Shaping a minibinder to a PqqD family protein

The target, a PqqD family protein from Algihabitans albus, poses a problem of mixed chemistry. The site is built largely from strands, where greasy side chains alternate with hydroxyl groups and backbone, with charged residues close by. A binder must cover the greasy parts without stranding polar groups that give up their water. All structures and binding outcomes here are computed, and none has been measured.

Target sequence: MKGRPRYVRNPEVVLTTVGGQFVLVLEAGARSYSLDPIASGIWRLLETPACSAEIFEALADAFPDEPPDQIAEDSAAVLGDLMAAGLVREA

Starting binder, 94 residues: MRRSFRRGGFESPEAQLAFAVAAYVLLTGGSVEEAIARFRELRPELSEEEARDFIAFQAEVVRKLFEARPEARERFARAAEEIVREAAERARRR

Every edit is to the binder. Each design is compared with the parent, the best design so far, which stays in place unless a replacement is named.

Is binding predicted to be tighter or looser after F5I and F57T? Result: looser. In the parent, F57 in helix 4 lies against target V18 and V23, while F5 in helix 1 has no lasting contact. The variant cannot be placed reliably. Losing the ring over two valines is the likelier cost, though the edits are not separated.

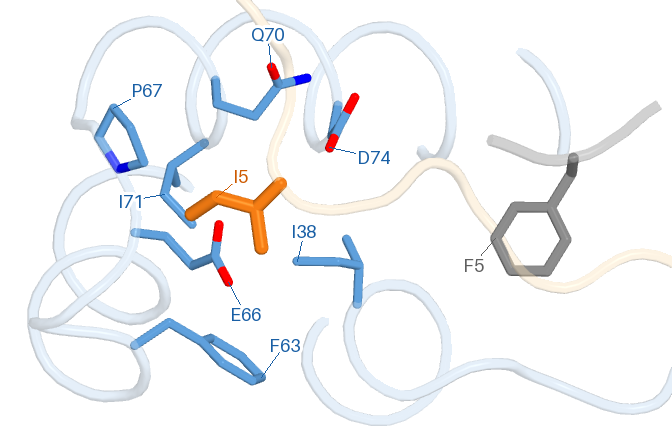
F5I near target I38, F63 and I71, with the variant overlaid on the parent's pose; old side chains are gray, new ones orange and target residues blue. In every panel, a dashed line is a polar contact in that particular model; some don't hold up in repeat predictions, and the text doesn't count them.

True or false: Q16R with K64E boosts predicted affinity. Result: false; it stays about level. Q16 in helix 2 only grazes the target, and arginine there brings a positive charge close to target R31. In helix 4, K64 hydrogen-bonds to the backbone of target T17, whereas E64 rests against target T16. Binder F10 also loses target L35 and L82. The contacts do not explain why all this costs so little.

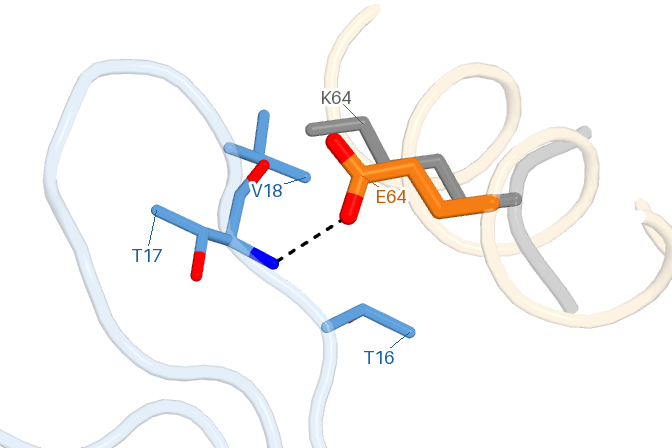
K64E beside target T16, T17 and V18.

Should Q58K with A68Q be considered a gain-of-binding variant? Result: yes, a large gain is predicted, and it becomes the parent. Both edits are in helix 4. K58 keeps the hydrogen bond that Q58 makes to target S32. A68 has no lasting contact, but the longer Q68 hydrogen-bonds to target T16 and the backbone of L15. An amide can both donate and accept, which plausibly suits this strand, although K58 may share the credit.

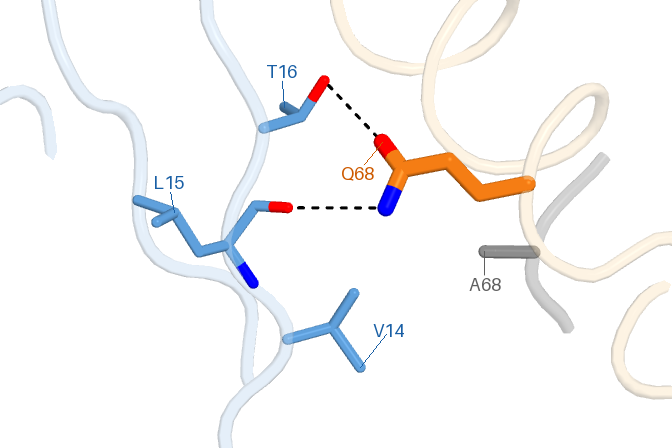
A68Q beside target V14, L15 and T16.

Would you keep F5Y with K58E or drop it? Result: drop it; modelled binding suffers badly. In this parent, F5 has settled against target I38, F63, E66, I71 and D74. Y5 occupies much the same patch and hydrogen-bonds to target D74, while E58 still bonds to target S32. Since those contacts largely survive, they explain little. Reversing the charge at 58 against a target rich in acids may be to blame.

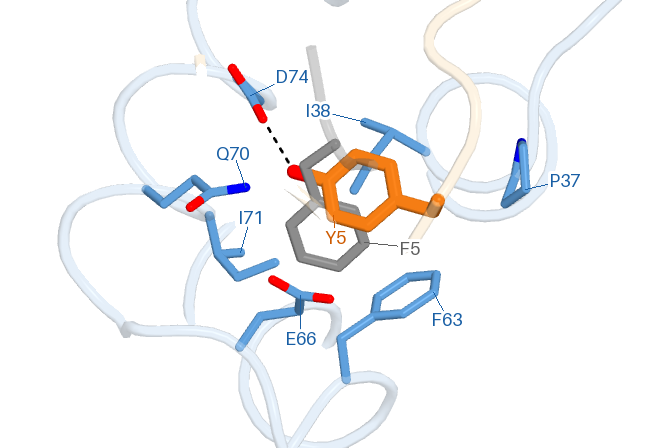
F5Y among target I38, F63, I71 and D74, with the parent overlaid on the new pose.

Would V61Y with A79N make the binder better? Result: probably not; it looks much worse, with no dependable pose. V61 in helix 4 nestles against target V18 and V23, and A79 in helix 5 brushes target E27, A28 and A30. Tyrosine may be too bulky for the valine patch, and asparagine is a poorer helix former than alanine.

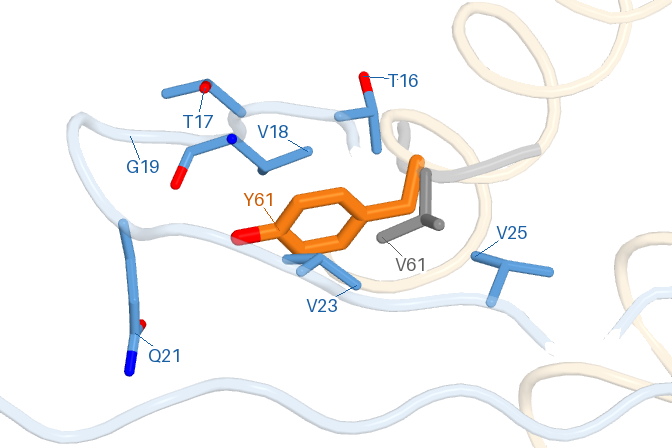
V61Y near target V18, V23 and V25, with the variant overlaid on the parent's pose.

Is the interaction likely to be reinforced by F5E, E11R and T28S? Result: yes, the prediction improves, and all three edits enter the parent. In the loop after helix 1, E11 touches target Y33 and hydrogen-bonds to S34; R11 instead forms a salt bridge with target D81. E5 gives up the ring's contacts, and position 28 in helix 2 has no lasting contact before or after. Binder G8 gains a backbone-to-backbone hydrogen bond with target S34, and binder F10 regains target L35. The charge pair and backbone bond plausibly outweigh the lost ring.

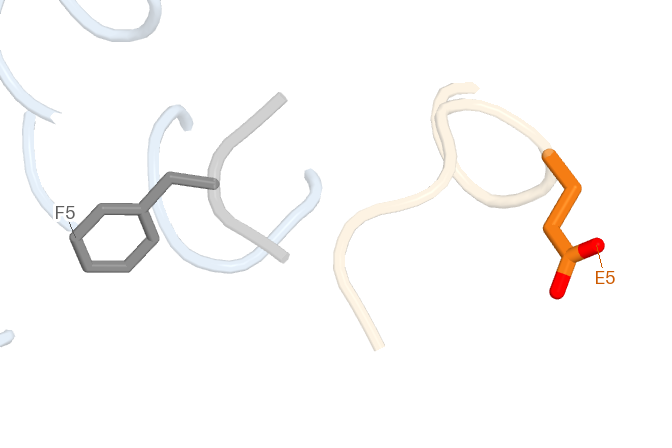
F5E, with the parent overlaid on the new pose and no target residue near enough to draw.

Tighter or looser in the prediction after F10W and V61A? Result: much looser. The loop residue F10 sits among target Y33, L35, D81, L82 and L87. The larger W10 touches target S34 but loses L35 and L87, and binder G8 loses its backbone bond. A61 hardly reaches the target valines that V61 covers. One side chain seems too large and the other too small, and either could account for the fall.

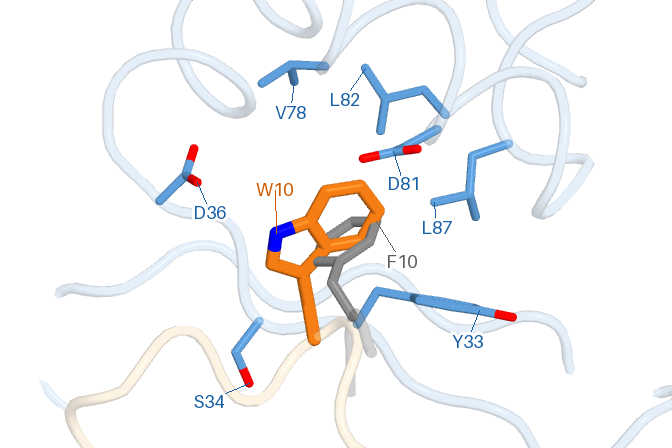
F10W near target Y33, D81, L82 and L87, with the parent overlaid on the new pose.

True or false: A20E with A79E raises computed affinity. Result: false; it drops sharply. A20 in helix 2 has no lasting contact, whereas E20 meets target A30. A79 lies against target A28, but E79 only skims target E27, G29 and A30. Two new carboxylates near a small nonpolar patch and an acid may be poorly hydrated or repelled.

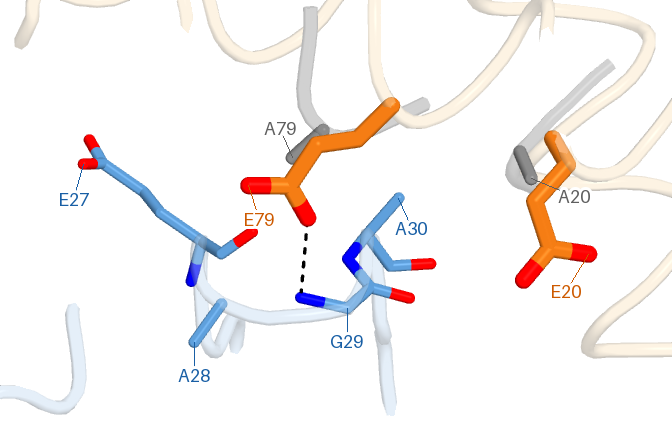
A79E and A20E around target E27, A28, G29 and A30.

Do F10R, D53R and R69N make a gain-of-binding variant? Result: no, a large loss is predicted, and the pose is uncertain. F10R puts a charge where the ring meets the target's leucines. R69N, in the loop after helix 4, removes the arginine that touches target V14 and forms a salt bridge with E27. D53 in helix 4 has no lasting contact, so suspicion falls on the other two edits.

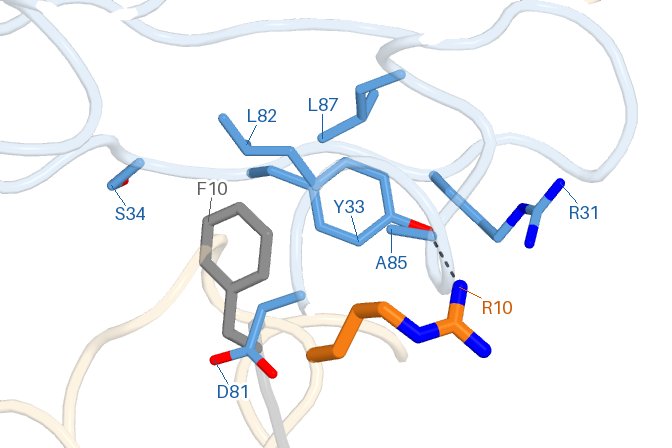
F10R near target Y33, D81, L82 and L87.

Keep or drop F76L with A77R? Result: keep it; predicted binding improves, making this the parent. Both edits are in helix 5. L76 touches target E27 and A30 just as F76 does, and neither A77 nor R77 holds a contact. Elsewhere, binder I83 reaches target A30 and binder F10 adds target A85. The smaller leucine may let the helix settle closer, but the local contacts do not explain the gain.

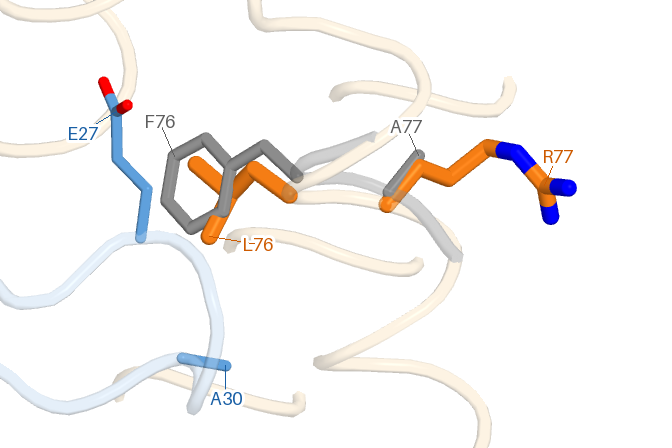
F76L and A77R with target E27 and A30.

Would R2K, Q16Y and V61F improve the binder? Result: probably not; it looks far worse and cannot be docked with confidence. R2, near the chain's start, merely brushes target D74. Q16 now lies along target R31 and Y33 and hydrogen-bonds to the backbone of S32, which tyrosine may be unable to copy. F61 again puts a ring where valine fits target V18 and V23, suggesting crowding.

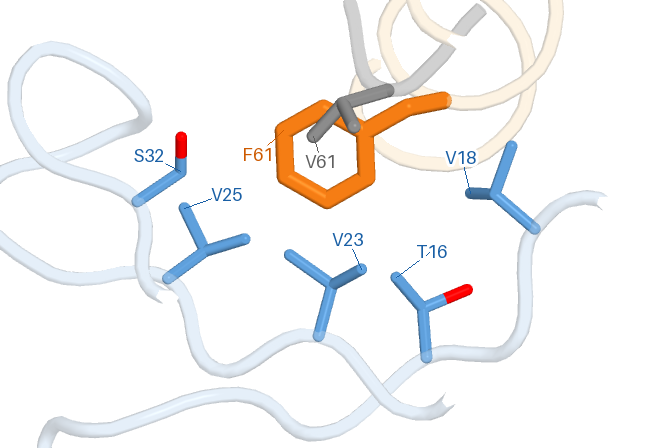
V61F near target V18, V23 and V25.

Are R7K and F19Q likely to reinforce the interaction? Result: no, it is likely to be badly undermined. Position 7 in helix 1 has no lasting contact either way. F19 in helix 2 covers target V25, A30, R31 and S32. Q19 adds hydrogen bonds to target S32 and the backbone of G29 but loses V25, while binder L76 and I83 lose contacts too. New hydrogen bonds apparently cannot repay the loss of a broad nonpolar face.

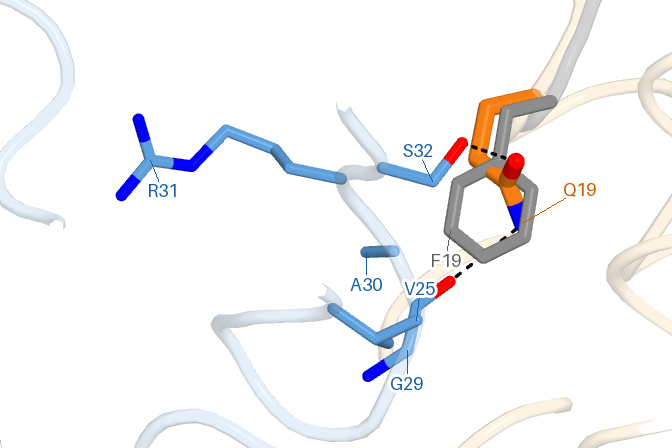
F19Q beside target V25, G29, A30, R31 and S32.

Is modelled binding tighter or looser after R2K and L65W? Result: looser by a wide margin. K2 loses the faint touch of R2 on target D74. In helix 4, W65 keeps the leucine's contacts with target V14 and V25 and adds E27. However, binder G8 loses its backbone bond and binder F10 leaves target L35 and L87. The bulky indole may shift the whole binder, at a cost to distant contacts.

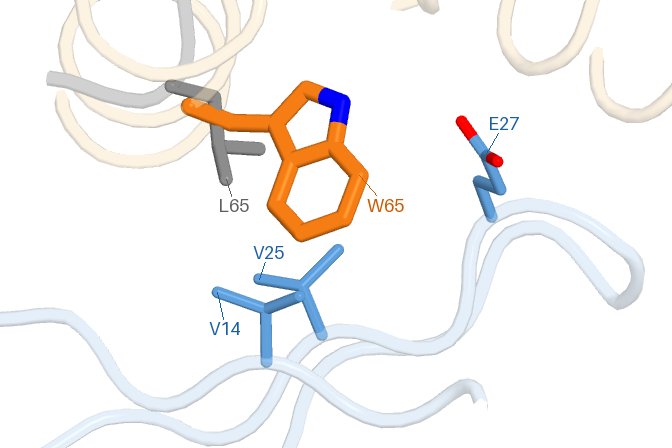
L65W against target V14, V25 and E27.

True or false: K58F with K64E lifts expected affinity. Result: false; it goes down. F58 cannot make the lysine's hydrogen bond and only grazes target S32. E64 keeps the contact of K64 with target T16 and adds a bond to the backbone of T17, while binder R11 loses its salt bridge. K64E appears earlier in a neutral design, so K58F is the likelier cause, though the parents differ.

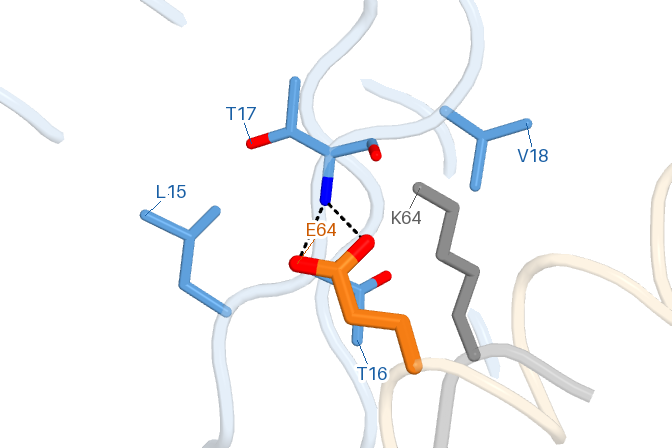
K64E alongside target L15, T16, T17 and V18.

Should G8I with F19N count as gaining binding? Result: no, it is predicted to lose a great deal, and no trustworthy pose emerges. G8, at the end of helix 1, bonds backbone to backbone with target S34, an approach that a branched side chain could obstruct. N19, like Q19, replaces the ring over target V25 and A30 with a small polar group.

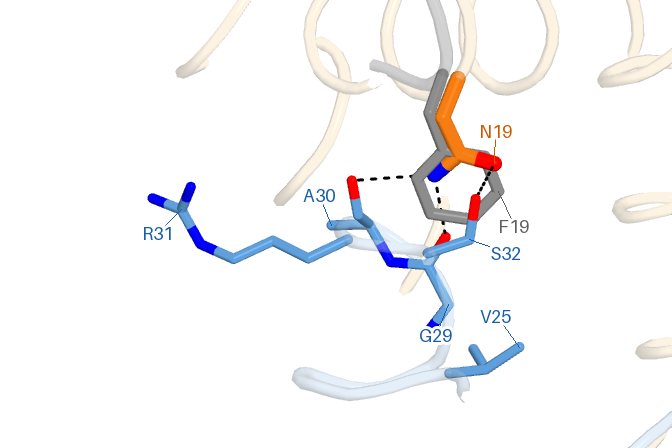
F19N near target V25, A30, R31 and S32.

Would you keep F57L with K64M? Result: drop it; computed binding suffers. F57 spans target V18, V23 and S34, but L57 holds no lasting contact. M64 only skims target T16, T17 and V18, where K64 rests on T16. Both replacements are greasy, which suggests that greasiness is not enough without the reach and shape to meet the target.

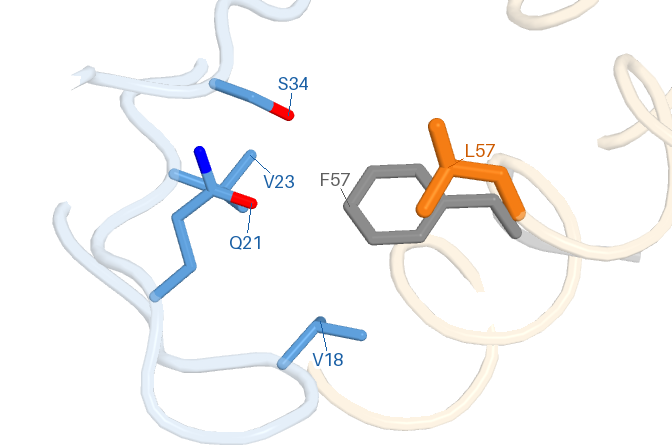
F57L near target V18, Q21, V23 and S34.

Would V61A, A79F and I83L make a better binder? Result: probably not; it looks much worse, and its placement is unreliable. A61 again shortens the side chain covering target V18 and V23. In helix 5, A79 sits against target G29, perhaps leaving no room for a ring, and I83L reshapes the contact with target A30. Their shares cannot be separated.

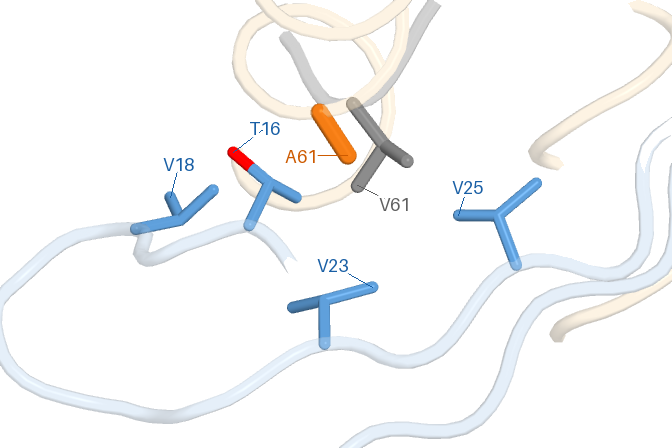
V61A near target V18, V23 and V25.

Is the interaction likely to be reinforced by F19E, F57Y and A80M? Result: no, it is predicted to be severely weakened, with no convincing pose. E19 puts a charge in place of the ring over target V25 and A30, and Y57 adds a hydroxyl to the ring beside target V18 and V23. M80 enlarges a helix 5 alanine that scarcely meets target A30. The other polar replacements of F19 make E19 the leading suspect.

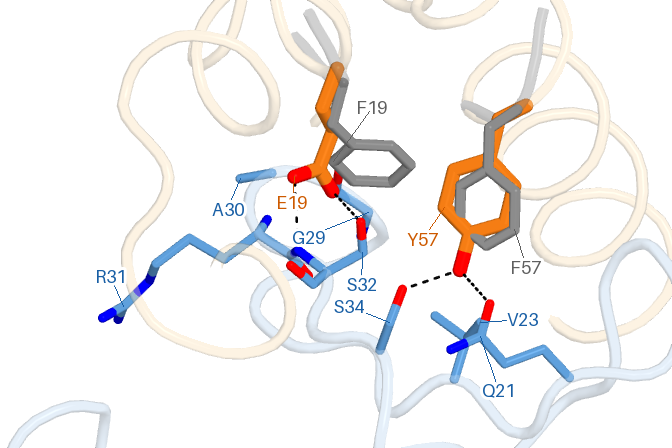
F19E and F57Y near target V23, A30, R31, S32 and S34.

The best design overall carries F5E, E11R, T28S, Q58K, A68Q, F76L and A77R. It is predicted to bind far better than the start, with a confidently modelled interface.

Final binder: MRRSERRGGFRSPEAQLAFAVAAYVLLSGGSVEEAIARFRELRPELSEEEARDFIAFKAEVVRKLFEQRPEARERLRRAAEEIVREAAERARRR

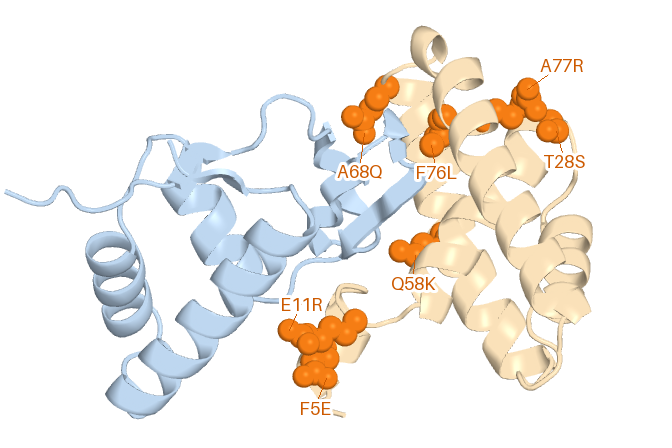
The final complex, with the target pale blue, the binder pale orange and side chains that differ from the start as orange spheres.

The predictions favor closely fitted nonpolar side chains at the heart of the interface: phenylalanine at binder 10 for target Y33 and the nearby leucines, phenylalanine at 19 over target V25 and A30, F57 and V61 on target V18 and V23, and L65 on target V14 and V25. In helix 5, they favor L76, a small A79 and I83 along target E27 to A30.

Around these, the favored polar groups have definite partners. Binder R11 pairs with target D81, and binder R69 and R75 with target E27. Binder Q68, Q16, K58 and G8 hydrogen-bond to the target's strands at L15, T16, S32 and S34. Because the edits come in groups, each preference is an inference. The predictions argue against polar replacements at binder 10 or 19, shrinking 57 or 61, extra bulk at 10, 61, 65 or 79, and new acids at 20, 58 or 79, even when such edits add local contacts.